# Designing a minibinder for an anti-sigma factor antagonist

An arginine on a helix of the anti-sigma factor antagonist from Couchioplanes caeruleus meets both the backbone and a glutamate of an 81-residue starting minibinder. The target sequence may represent one domain of the protein.

Target: MTDTEPWAGPSAPPPPASVTVVGTTDALTIAVAGELDAANRVAVHDALHDAIAARSPRHVVIDLAGLSFCDTAGIRVLAGILRQLTVDGTTCHVRKPQPHVARLLRLIPTDAVVVP

Starting binder: SNNNSPFSYENVLYPSEEELRKMIRILKTALKQTKKAIEKIERILEKEKGLSGEERRKLRKERSELRRFRAMLKRMLRAAA

In silico complex, binder last:
């Protein structure tokens, strides 16, 4: 008997998303790559938060060139981080979303994510 | 904007059932609209004989982008089912 879809506890890890820090403490670029979804949103949120907190930058760019999939959970993570940066007085913006991701960002209203 | 409120991390990570339902409706509408847009481009590419090569290339590029967006919407809706 092979039950392949137990929704109560899959053991397989979600598709990975990576958070990579580039730049200096004052002008930080953070690249988010891979697939950002509900299964990994907390890990991505924490990586973004920790990178920013460790450096206290004056300016943050979230580079999405490598982000191939982002769902509503992922958008909410990005918006939350960007809103916190604004509250803290840190300038921030998003760069280079792939066209299909950019369409999603425009479709789902959030006042924190400005799509180029 | 007229909202000065700080955001809530619980609401960022854990939306309500009503918020999820509204989001699913938005995604379903977007999927229907995206399918129609792809079909329109396919009809133009098939039936319009006077299109330049540049016009065809632009339409094929838009179709490719819409197909990727359609695939993402389908994946999101399957995950929500």
């Amino acid at each position: 008997m092979t039950d392949t879809e137990p929704w109560a506890g899959p053991s397989a890890p979600p598709p990975p998303a990576s958070v990579t820090v580039v730049g200096t403490t004052d002008a930080l670029t953070i690249a988010v790559a891979g697939e950002l979804d509900a299964a990994n949103r907390v890990a991505v949120h924490d990586a973004l938060h920790d990178a920013i907190a460790a450096r206290s930058p004056r300016h943050v760019v979230i580079d999405l060139a490598g982000l191939s999939f982002c769902d509503t959970a992922g958008i909410r993570v990005l918006a939350g981080i960007l809103r916190q940066l604004t509250v803290d007085g840190t300038t921030c913006h998003v760069r280079k979303p792939q066209p299909h991701v950019a369409r999603l960002l425009r479709l789902i209203p959030t006042d924190a994510v400005v799509v180029p | 904007s007229n909202n000065n409120s700080p955001f809530s991390y619980e609401n960022v990570l854990y939306p309500s059932e009503e918020e999820l339902r509204k989001m699913i409706r938005i995604l379903k509408t977007a999927l229907k609209q995206t399918k129609k847009a792809i079909e329109k481009i396919e009809r133009i590419l098939e039936k319009e004989k006077g299109l330049s090569g540049e016009e065809r290339r632009k339409l094929r590029k838009e179709r490719s982008e819409l197909r990727r967006f359609r695939a993402m919407l389908k994946r999101m809706l399957r995950a929500a089912a």

That arginine is target R76. The binder's helix 1 lies near it and target R41, helix 2 reaches target L107, and helix 3 covers target F69, H100 and L104. All structures are computed, and every effect reflects a model's assessment of the interface, not a measurement. Changes always refer to binder residues.

## N3K, F7M, E65Y

What follows from two loop changes, N3K and F7M, plus E65Y in helix 3?

Prediction: The modelled interface deteriorates sharply. Binder F7 originally rests on target R83 and binder E65 on target P99, while binder N3 has no steady partner. No reliable pose emerges, so contacts cannot identify the cause.

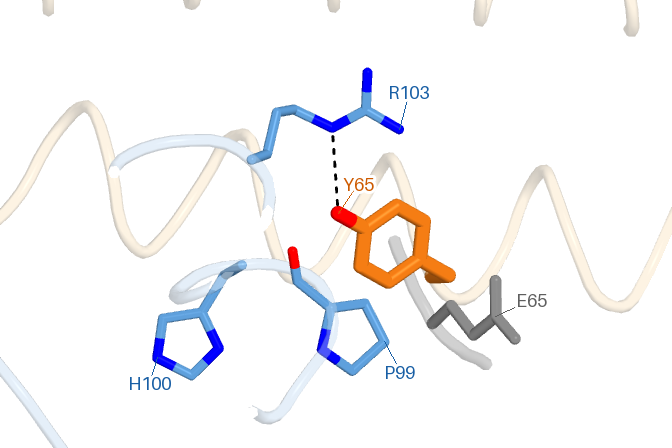
E65Y near target P99, H100 and R103, with the old side chain gray, the new one orange and target residues blue. Throughout, dashed lines are the polar contacts of just the one model drawn; the text counts only contacts that most of the models share.

## E10D, V12I, Y14N, Q33K

How do E10D and V12I in helix 1 combine with Y14N in a loop and Q33K in helix 2?

Prediction: Computed binding goes up, making this the running best. Binder I12 keeps its backbone hydrogen bond to target R76 and adds packing on target H45, V77 and G80. Binder L66 also gains target R103. The other changed residues make no steady contacts, so isoleucine's extra carbon is a plausible, though not isolated, cause.

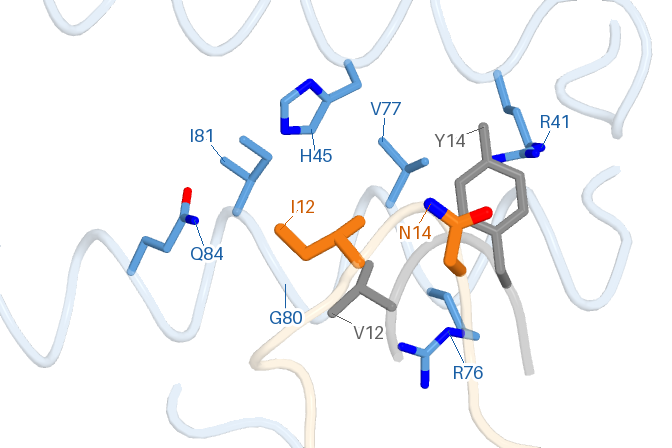
V12I and Y14N near target R41, H45, R76, V77 and G80.

## E19Q, E65Y, R68L

What if E19Q in helix 2 accompanies E65Y and R68L in helix 3?

Prediction: The modelled interface holds about level, and the running best stays. Neutral glutamine gives up the salt bridge to target R76, while binder Y65 and L68 still touch target P99 and H100. Both the lost bridge and E65Y appear tolerable in this combination.

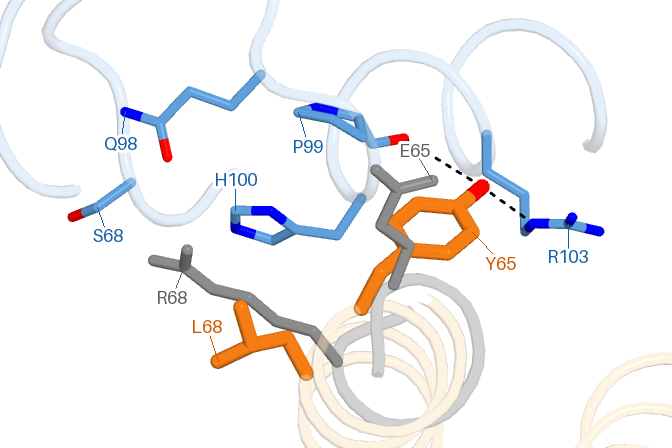
E65Y and R68L beside target P99, H100 and R103.

## I12F, F69Y

How do I12F in helix 1 and F69Y in helix 3 fare?

Prediction: The pair is computed to be unfavorable. Binder F12 loses target G80, and its backbone bond moves from target R76 to R41. Binder Y69 retains target H100, R103 and L104. The ring at position 12 may fit poorly, although tyrosine's added hydroxyl could also cost something.

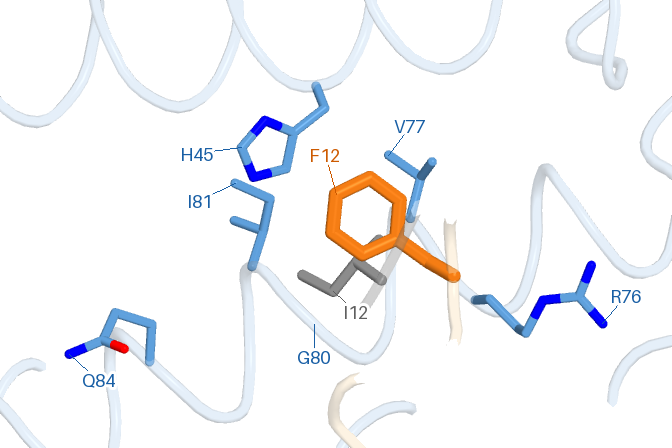
I12F among target H45, R76, V77 and G80.

## N3P, R68V

What comes of N3P in the opening loop and R68V in helix 3?

Prediction: The modelled interface improves, and both changes enter the running best. Binder V68 keeps target H100 and adds target P6, perhaps because a compact nonpolar group suits these rings. Binder P3 has no steady contact, but its contribution cannot be excluded.

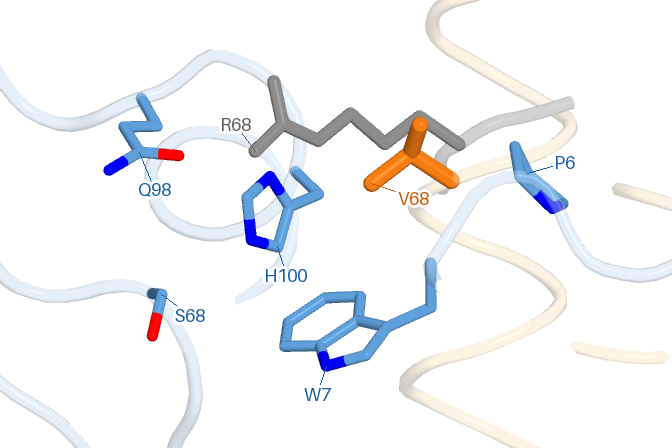
R68V near target P6, W7 and H100.

## I12V, P15L

What happens with I12V in helix 1 and P15L in the following loop?

Prediction: Computed binding goes down. Binder V12 retains only target G80. Binder L15 touches target R76 as proline did, but the pose moves, and binder N11, V12 and E19 lose their polar links to that arginine. A shorter side chain or a looser loop could be responsible.

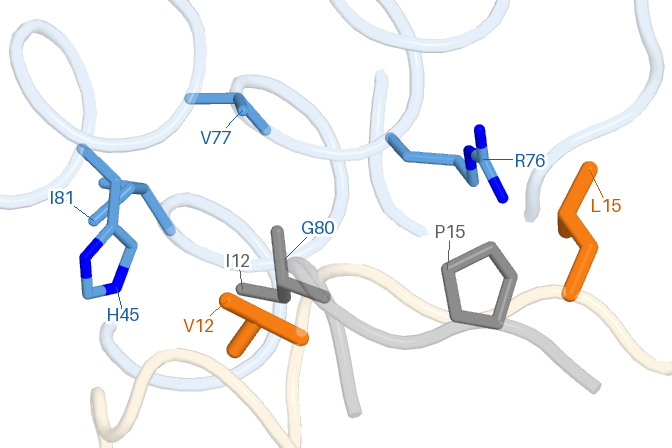
I12V and P15L near target H45, R76, V77 and G80.

## F7I, E19L, E65L

How does the binder respond to F7I, E19L and E65L, spanning the opening loop and helices 2 and 3?

Prediction: A steep fall in computed binding follows. In a shifted pose, binder I7 gains target R83, binder L65 keeps target P99, and binder L19 replaces the salt bridge to target R76 with packing. Since that bridge was dispensable alongside E19Q, its loss alone seems an insufficient explanation.

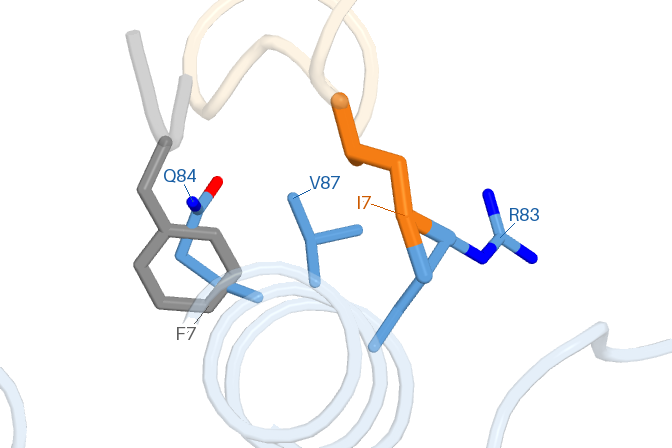
F7I near target R83, Q84 and V87, with the old binder overlaid on the new pose.

## Y9F, I12V, A30Q, F69H

What results from Y9F, I12V, A30Q and F69H, spread across all three helices?

Prediction: This set is computed to be strongly unfavorable. The pose moves, and binder F9 reaches target H45, but binder V12 holds only target V77. Binder Q30 loses target L107, and binder H69 merely grazes target H100. Polar replacements probably suit this leucine-rich patch poorly.

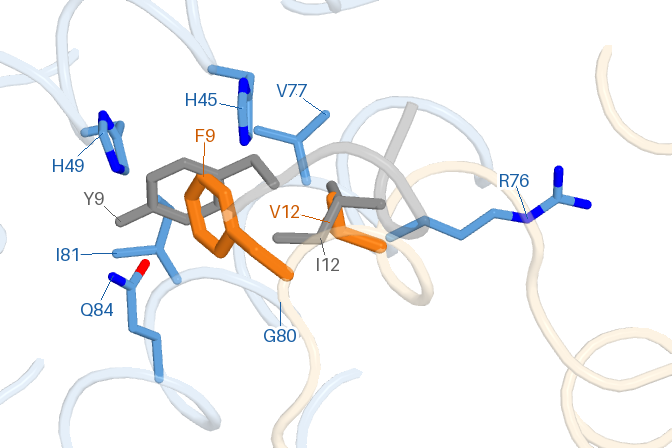
I12V and Y9F near target H45, V77 and G80.

## S1N, I26R, R75A

What about S1N at the terminus, I26R in helix 2 and R75A in helix 3?

Prediction: The modelled interface deteriorates severely, leaving no dependable pose. Previously, binder I26 packed on target L107, and binder R75 paired with target E35. Putting charge against leucine and removing a salt bridge are both plausible costs.

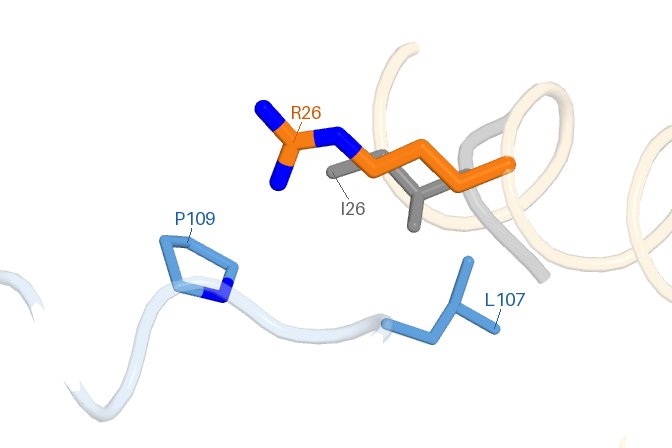
I26R beside target L107 and P109.

## F7V, Y9F, E65P

Where do F7V in the loop, Y9F in helix 1 and E65P in helix 3 lead?

Prediction: Computed binding drops a long way. Binder P65 only brushes target P99 and H100, binder V7 grazes target R83, and binder F9 has no steady partner. The shifted pose costs binder I12 its bond to target R76. Proline may disturb helix 3, since it lacks a backbone hydrogen-bond donor.

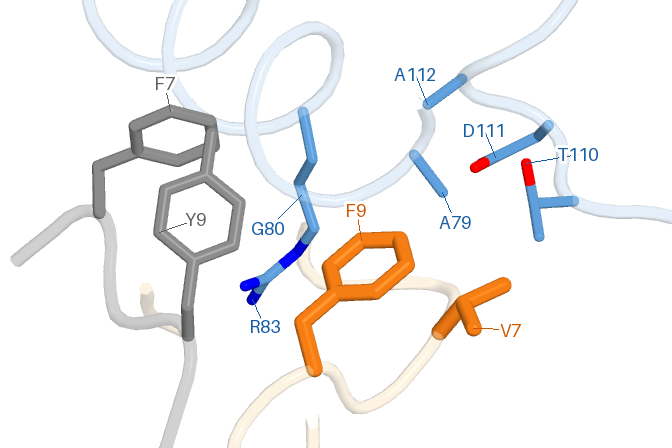
Y9F and F7V near target G80 and R83, with the old binder overlaid on the new pose.

## Y9Q, M76Y

What is the effect of Y9Q in helix 1 with M76Y in helix 3?

Prediction: The pair is computed to be highly unfavorable. Binder Y76 hydrogen-bonds to target T72 but loses methionine's packing on target F69, C70 and L104. Binder Q9 just brushes target D46. A rigid, bulky ring may be awkward at position 76.

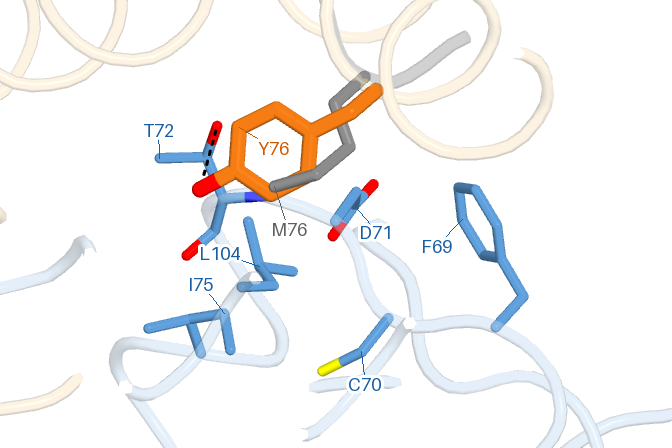
M76Y among target F69, C70, D71, T72 and L104.

## E19G, E62V, L66Q, R75S

How does E19G in helix 2 fare with E62V, L66Q and R75S in helix 3?

Prediction: Computed binding falls drastically, and no trustworthy pose remains. The original residues provided salt bridges to target R76 and E35 and contact with target R103. Their combined removal may be too much.

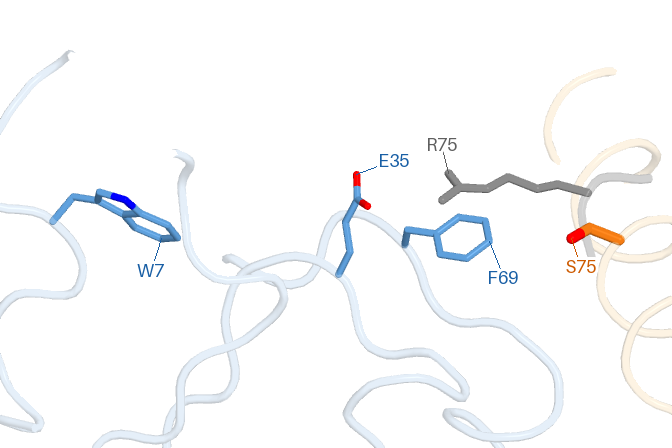
R75S near target W7, E35 and F69.

## A71E, R75E

What do A71E and R75E do to helix 3?

Prediction: The modelled interface deteriorates greatly. Binder E75 still touches target F69 but loses the salt bridge to target E35, which it may now repel. Binder E71 loses alanine's faint contact with target E5 and P6, and the pose moves.

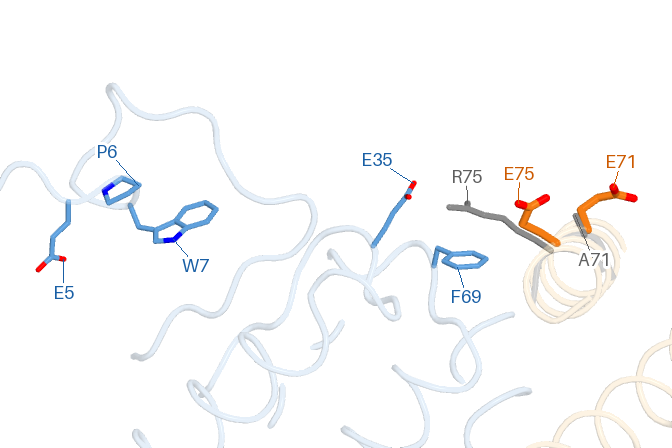
R75E and A71E near target E5, P6, E35 and F69.

## E62A, M72Q

How do E62A and M72Q, both in helix 3, compare?

Prediction: Computed binding is essentially unchanged, so neither is kept. Binder A62 loses a marginal contact with target R103. In a shifted pose, binder Q72 keeps target F69 and H100 and trades target L104 for a hydrogen bond to the target C70 backbone, which may compensate.

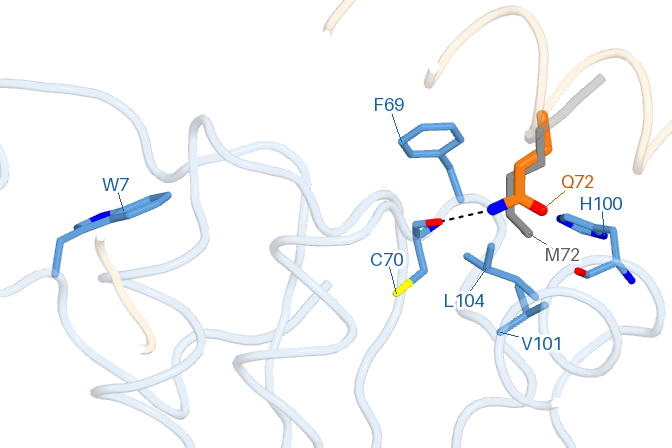
M72Q among target F69, C70, H100 and L104.

## F7L, Y9R, M76A

What follows from F7L in the loop, Y9R in helix 1 and M76A in helix 3?

Prediction: The trio is computed to be favorable and joins the running best. The pose adjusts, with binder L7 settling on target R83 and Q84. Binder R9 lies against target H45 and forms a salt bridge with target D46, while binder N14 hydrogen-bonds to target R41. These gains may outweigh reduced packing at binder A76, which touches only target D71.

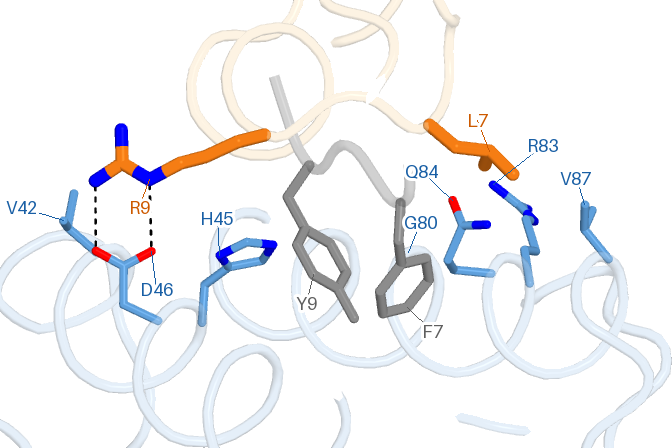
Y9R and F7L near target H45, D46, R83 and Q84.

## N11E, R75N

What happens when N11E in helix 1 accompanies R75N in helix 3?

Prediction: Computed binding goes down sharply. Binder E11 preserves the backbone bond to target R76. Binder N75 keeps target F69 but cannot form the salt bridge to target E35, the likeliest cost.

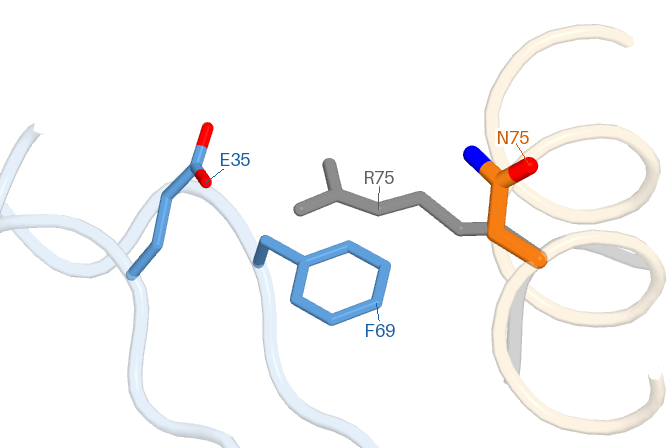
R75N beside target E35 and F69.

## The resulting design

The best design carries N3P, F7L, Y9R, E10D, V12I, Y14N, Q33K, R68V and M76A. Its modelled interface is confident and far better than the starting one.

Final binder: SNPNSPLSRDNILNPSEEELRKMIRILKTALKKTKKAIEKIERILEKEKGLSGEERRKLRKERSELRVFRAMLKRALRAAA

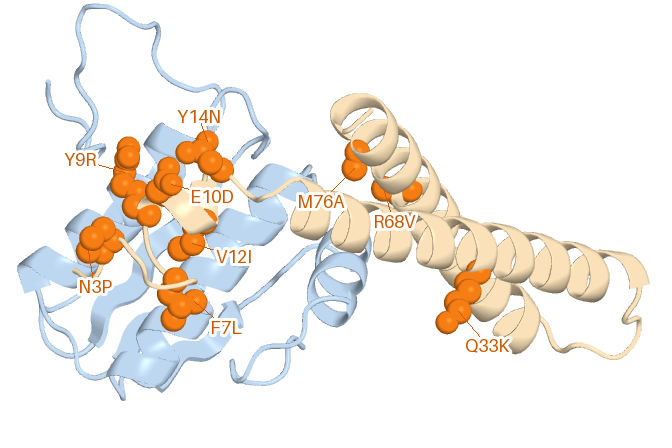
The final complex, with the target pale blue, the binder pale orange and side chains that differ from the start as orange spheres.

## What this target wants

The predictions favor arginine at binder position 75, opposite target E35. Every variant replacing it fares far worse, though always with other changes. They also favor isoleucine over valine or phenylalanine at binder position 12, near target H45 and G80, with the backbone bonded to target R76.

Nonpolar binder I26, A30 and F69 cover target L107 and L104, and compact V68 meets target H100. Binder L7, R9 and A76 are favored as a group, with R9 complementing target D46. Binder positions 19 and 72 can accept glutamine in the combinations tried.

With the caution that no change was tested alone, the predictions argue against polar groups facing the target's leucines, acidic residues near target E35, proline at binder position 65 and tyrosine at binder position 76.